How do you grip a helical surface where greasy side chains sit among charged and polar ones? Covering hydrocarbon releases water and generally pays, but every polar group covered along with it needs a new partner. That is the problem posed by our target, ribonuclease P protein component 4 from Methanosphaerula palustris.

Here is the target: MTVKSQNRQTKKLAGERIAILFTQAKVFAGINPAWSDRCVERARAIAMRQRMRMEREQRRQYCHHCYAYFLHGVNVRVRVHRGHVIVTCLNCGRQTRYQVVRTDNR

And here is our starting minibinder, 65 residues long: MDFEAWPYLSDEEVLEALKAATREVERLRRIAERSGSAEDKRAAEAFMRRMGQAFQRVLDRDANQ

Structure prediction before any mutation:
């Protein structure tokens, strides 16, 4: 096993742990929001230590300014306007804009 | 569901346990929705709290490694 192979296997395992954390953050959101926030904290710590980028779906589940896990109907507002999704974090007031069109010569 | 065993499970075993627990949550929520009873709602909530507590202990284990 080469050093590069070990790095990929280590990152694969880390990616699986991050995915588990986001699955559980969703479950905990209806039970104890602090547990969801803790899941995000751990996932970010894993990603930083392994120098990994989270998946787009994972990155959309929490605020990238204050790191709160999004609780729809509680601390986040989502609007769709002209092919964009506008996500407003009600905890910190910051907005993030996503394009819903995947073909993107734009 | 043996939540006391969760901190000693491998990562693969924890994943399978989480899948099984999630199906049980869905089942208990469906029962509570059909019955509308406070007792069934409390049962679903108690299960979810025990699951969450067990998973937090798994996270504590991982943080110490």
């Amino acid at each position: 096993m080469t050093v590069k192979s070990q790095n990929r296997q280590t990152k694969k395992l880390a990616g699986e742990r991050i995915a588990i954390l986001f699955t559980q953050a969703k479950v905990f959101a209806g039970i104890n929001p602090a547990w969801s926030d803790r899941c995000v904290e751990r996932a970010r710590a894993i990603a930083m230590r392994q120098r990994m980028r989270m998946e787009r779906e994972q990155r959309r589940q929490y605020c990238h300014h204050c790191y709160a896990y999004f609780l729809h109907g509680v601390n986040v507002r989502v609007r769709v306007h002209r092919g964009h999704v506008i996500v407003t974090c009600l905890n910190c007031g910051r907005q993030t804009r996503y394009q819903v069109v995947r073909t993107d010569n734009r | 569901m043996d939540f006391e065993a969760w901190p000693y499970l491998s990562d693969e075993e924890v994943l399978e346990a989480l899948k099984a627990a999630t199906r049980e949550v869905e089942r208990l929520r469906r029962i509570a929705e059909r019955s509308g009873s406070a007792e069934d709602k409390r049962a679903a909530e108690a299960f979810m709290r025990r699951m969450g507590q067990a998973f937090q202990r798994v996270l504590d284990r991982d943080a110490n490694q």

Every structure and outcome here is a computed prediction, with no experimental check. Each candidate is built from the best design so far, which I call the template, and is compared with it.

We begin with D60→Y, in the binder's third helix. The starting design has no reliable placement on the target, so I cannot say what D60 touches. Following this change, predicted binding is unaltered. The tyrosine has no trustworthy contacts either, and we keep the template.

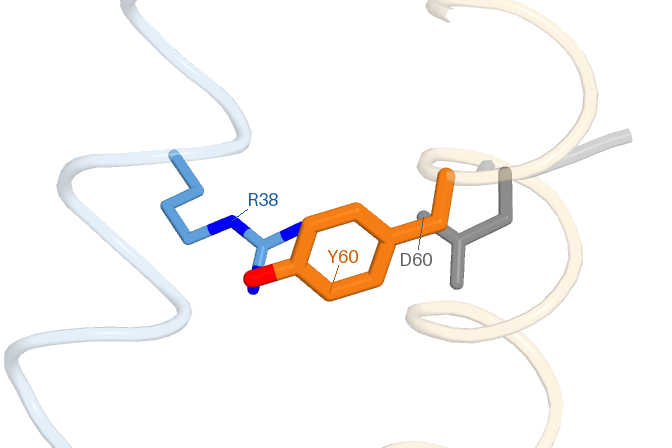
Binder change D60→Y with target R38, showing the old side chain in gray, the new one in orange and the target in blue. Throughout, dashed lines are the polar contacts of just the one model drawn; the discussion ignores those that don't recur across predictions.

Next, D11→E in the second helix comes with Q56→V in the third, both at positions with unknown partners. In this variant, modelled recognition of the target is about equal to the template's. A longer acid and a greasier side chain together leave the placement uncertain.

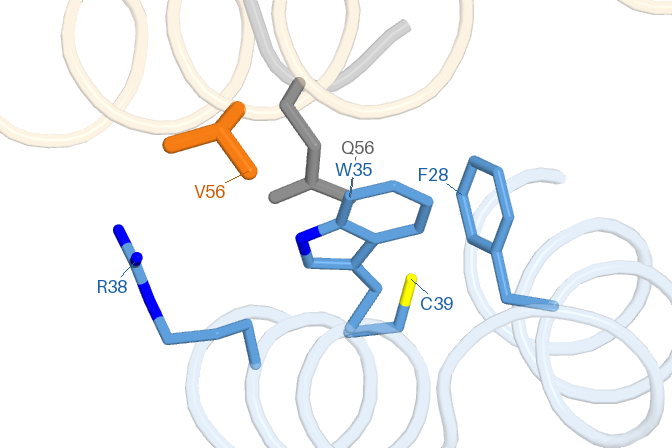
Binder change Q56→V, with target F28, W35, R38 and C39.

Now take G52→E and D60→W, again with no contacts to guide us. With this pair, the predicted association seems to deteriorate slightly. Both add bulk, but without a credible pose we cannot blame either.

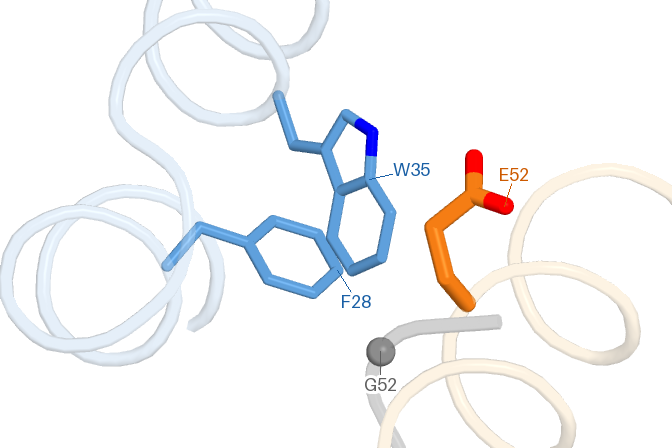
Binder change G52→E, with target F28 and W35.

Q53→V and F55→W replace an amide and enlarge a ring in the same unplaced helix. Computed affinity turns out essentially unchanged. The binder still has no settled position.

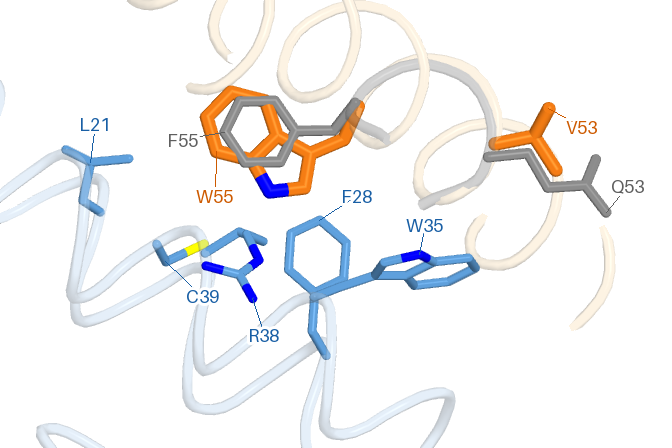
Binder changes F55→W and Q53→V, the old binder overlaid on the new pose, with target L21, F28, W35 and R38.

What about A63→Y, near the binder's end, where the alanine's neighbors are unknown? Following it, expected binding stays much the same. This added ring does not settle the pose either.

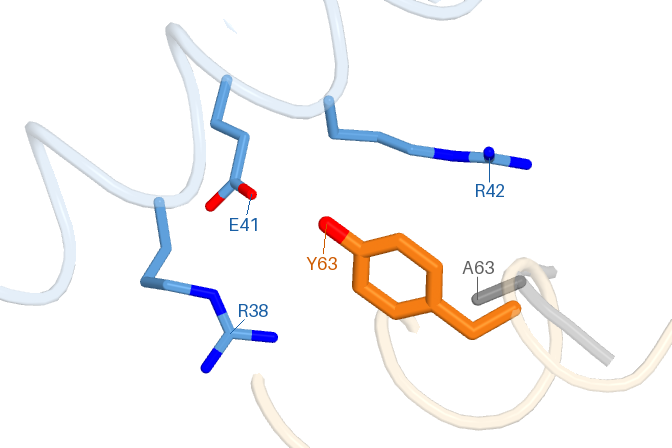
Binder change A63→Y, with target R38, E41 and R42.

T22→F replaces a small second-helix residue, also without assigned partners. In this variant, predicted recognition is poorer than in the template. There are no dependable contacts to explain why.

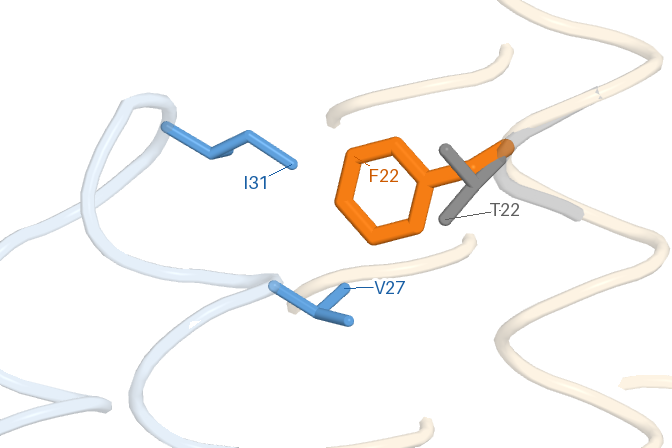
Binder change T22→F, the old binder overlaid on the new pose, with target V27 and I31.

F55→T swaps a ring we cannot place for a small side chain with a hydroxyl. With it, the modelled association seems to improve greatly. The binder now sits in a defined pose, with T55 hydrogen-bonding to target Q24 and resting against target F28. Phenylalanine and tryptophan are probably too bulky here, while threonine fits and gives the amide a partner. This becomes the template.

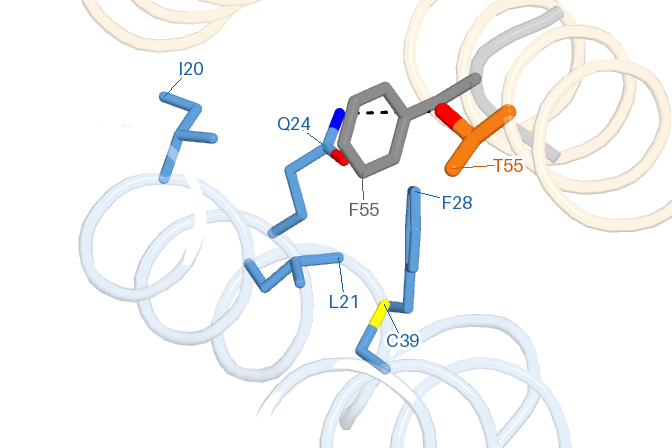
Binder change F55→T, with target I20, L21, Q24 and F28.

L15→I reshapes a leucine lying against target E16 and I20. Predicted affinity turns out about unchanged. The isoleucine leans toward target L13 and R17, and binder D11 gains a salt bridge to that arginine. One nonpolar fit apparently substitutes for another, and we keep leucine.

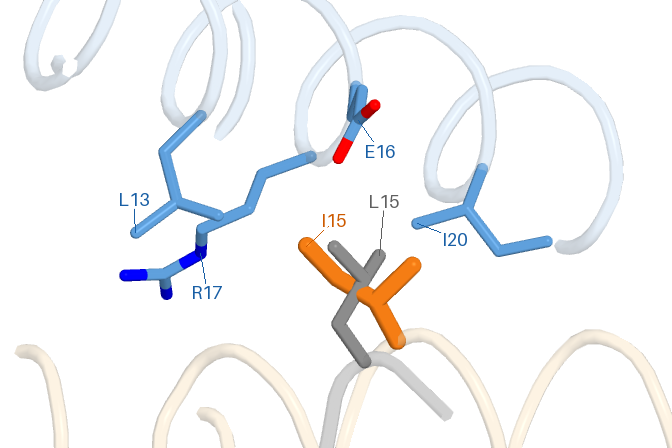
Binder change L15→I, with target L13, E16, R17 and I20.

Consider L18→V with Q56→Y. The leucine touches target I20 and Q24, while the glutamine lies against target W35 and hydrogen-bonds to R38. Following these changes, computed binding is sharply reduced, and the pose becomes unreliable. Lost hydrogen bonds, tyrosine's bulk or valine's poor fit in helices could be responsible; we cannot separate them.

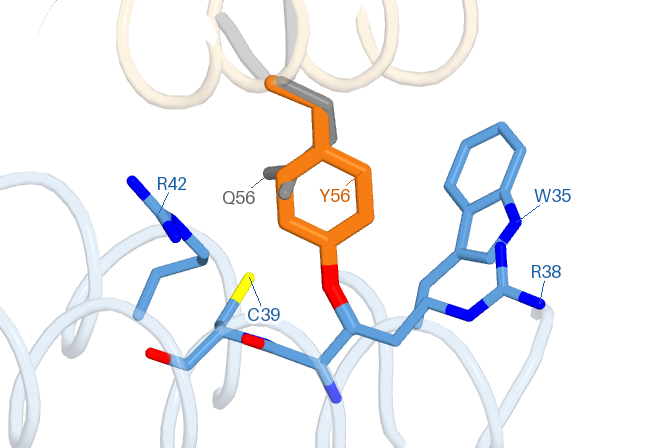
Binder change Q56→Y, the old binder overlaid on the new pose, with target W35, R38, C39 and R42.

K19→M replaces a lysine that forms a salt bridge with target E16. In this variant, predicted recognition is far poorer than in the template. No clear placement survives. Methionine has similar reach but is neutral, which suggests that the charge matters.

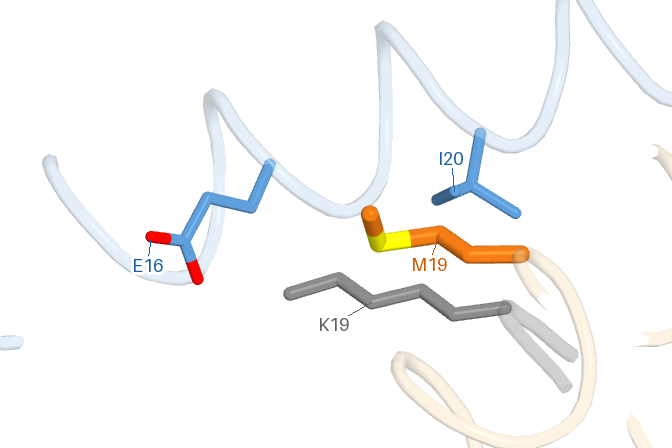
Binder change K19→M, with target E16 and I20.

E12→F puts a ring where glutamate only grazes target L13. With it, the modelled association seems to hold. The phenylalanine finds no lasting partner, so its greasy surface probably goes unused. The template stays.

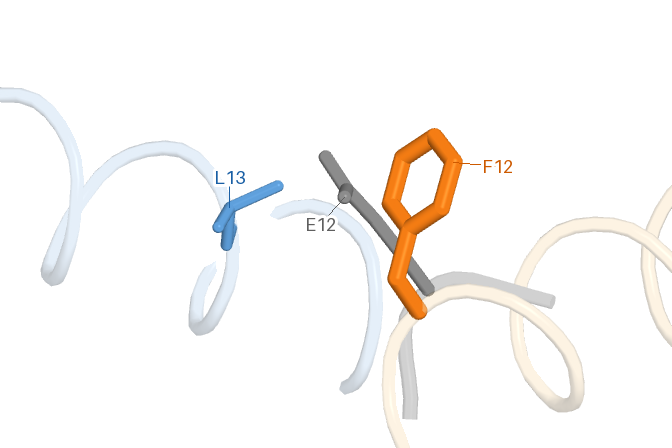
Binder change E12→F, with target L13.

With L15→Q we return to the leucine against target E16 and I20. Computed affinity turns out much lower. The glutamine does hydrogen-bond to target E16, but its position no longer covers I20, and binder L18 slips off target I20 and Q24. The new bond apparently cannot repay the lost packing.

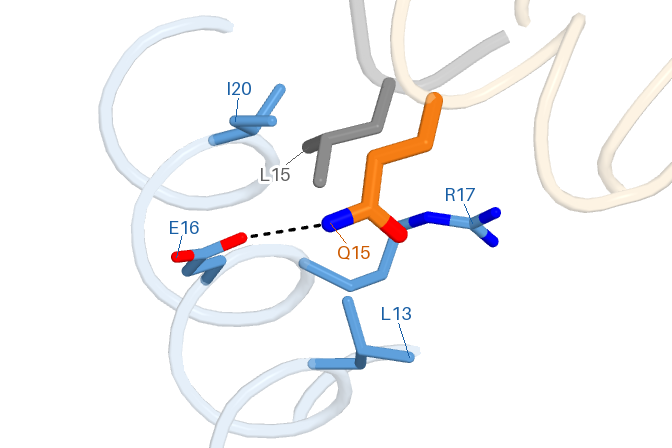
Binder change L15→Q, with target L13, E16, R17 and I20.

L15→E puts an acid in place of that same leucine. Following this change, predicted binding is greatly reduced, and the binder loses its defined pose. Repulsion from target E16 may contribute, but neutral glutamine also fares badly, so the likely common cause is lost hydrocarbon.

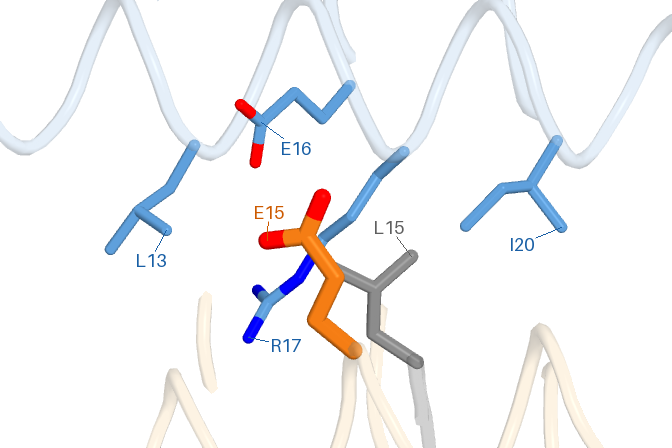
Binder change L15→E, with target L13, E16, R17 and I20.

L18→S shrinks the leucine touching target I20 and Q24. In this variant, modelled recognition is improved over the template. Serine still meets I20 and now hydrogen-bonds to Q24. Elsewhere, binder D11 pairs with target R17 and binder M51 reaches target F28, although binder E16 comes close to the like charge of target E16. A small polar residue plausibly lets the helices seat better. We carry it forward alongside T55.

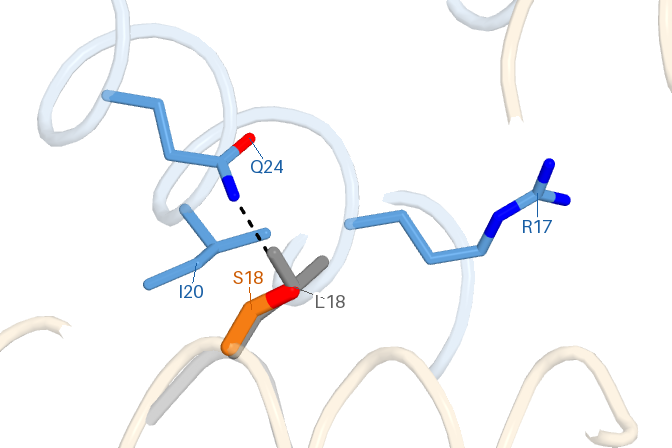
Binder change L18→S, with target R17, I20 and Q24.

E45→R reverses the charge of a residue resting on target I31. With it, the predicted association seems to hold. Arginine touches I31 too, presumably because either side chain offers a hydrocarbon stem. Binder D62 loses its salt bridge to target R42 at no evident cost, and we keep the template.

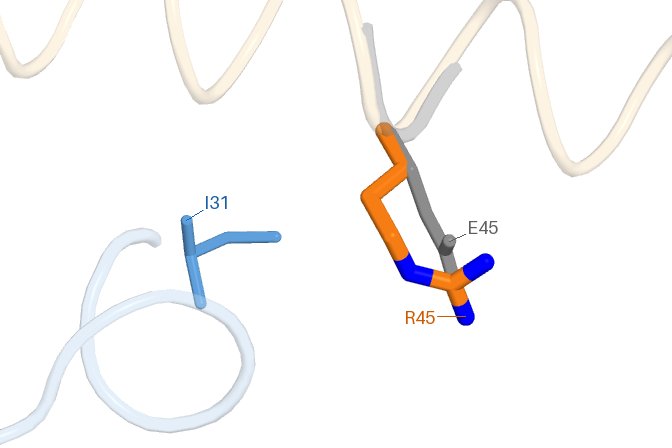
Binder change E45→R, with target I31.

Now E12→R comes with T22→I. In this template the glutamate contacts target L13, and the threonine target T23. Expected affinity turns out slightly higher. R12 forms a salt bridge with target E16, the close approach of the two E16 acids disappears, and I22 keeps the contact with target T23. Better charge pairing or greasier packing could account for the small gain, and both changes enter the template together.

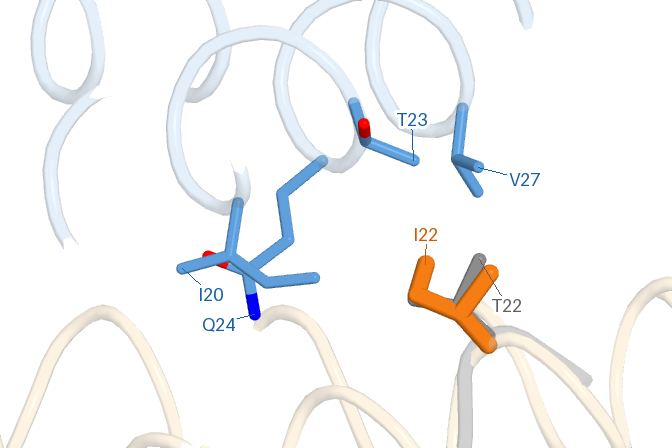
Binder change T22→I, with target I20, T23, Q24 and V27.

Q56→M replaces the glutamine that lies on target W35 and hydrogen-bonds to R38. Following it, predicted binding is practically unaltered. Methionine nestles against target F28, W35 and R38, so broader packing may offset the missing hydrogen bond. Glutamine stays.

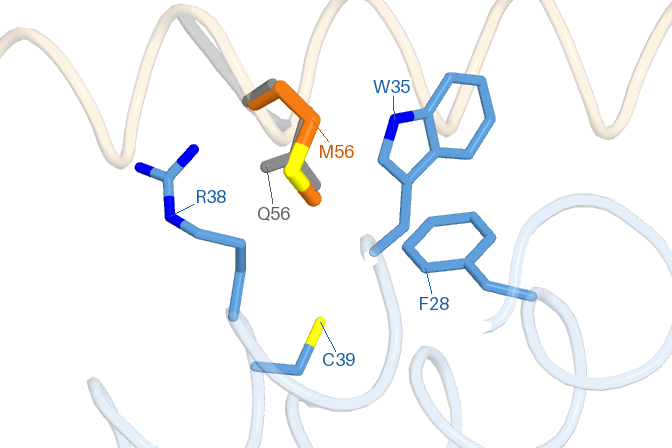
Binder change Q56→M, with target F28, W35, R38 and C39.

V14→L and R49→Y alter a valine with no persistent target contact and an arginine touching target I31. In this variant, computed recognition roughly equals the template's. L14 still finds no partner, while Y49 meets target W35. Binder K19 gains contact with target I20, but binder R12 loses its salt bridge, and binder S18 and M48 lose contact with target I20 and I31, respectively. Gains and losses may cancel, and neither change is kept.

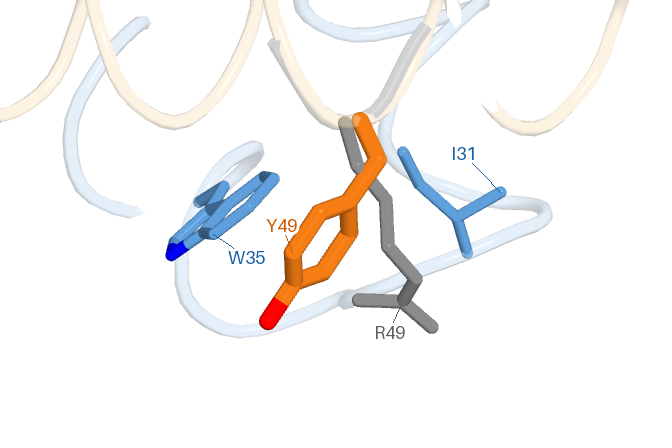
Binder change R49→Y, with target I31 and W35.

The best design therefore carries F55→T, L18→S, E12→R and T22→I, and is predicted to bind far better than the start, through a well-defined interface. Here it is: MDFEAWPYLSDREVLEASKAAIREVERLRRIAERSGSAEDKRAAEAFMRRMGQATQRVLDRDANQ

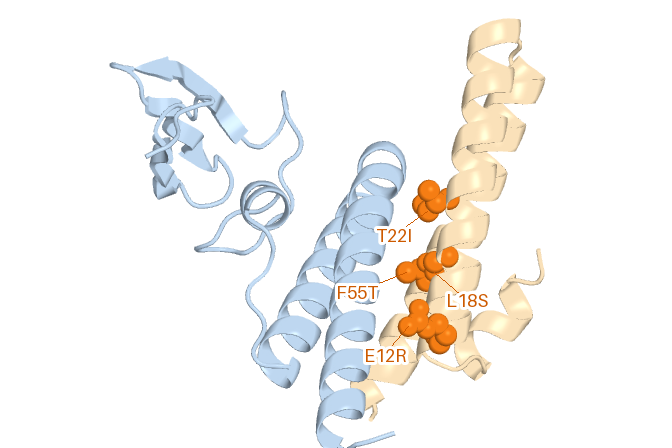
The final complex, with the target pale blue, the binder pale orange and side chains that differ from the start as orange spheres.

So what does this target want? Around its Q24, the predictions favor small hydroxyl-bearing side chains. Binder T55 is the clearest case, bonding to that amide beside target F28. Binder S18 also helps, although in the final model it retains only its contact with target I20. At binder position 15 they favor leucine or isoleucine, and at 19 a positive charge facing target E16. Arginine at 12 and isoleucine at 22 add a little as a pair.

Binder position 56 accepts flexible glutamine or methionine against target W35 and R38. Binder V25, M48 and M51 cover the target's nonpolar V27, F28 and I31, while binder D11, D60 and D62 pair with its arginines R17, R38 and R42, though those roles rest on modelled contacts alone.

The predictions argue against large rings at binder position 55, glutamine or glutamate at 15, a neutral methionine at 19, and valine at 18 combined with tyrosine at 56. Phenylalanine at 22 is also disfavored, at least in the starting design. Overall, they favor side chains matched in size and polarity to the particular patch they face.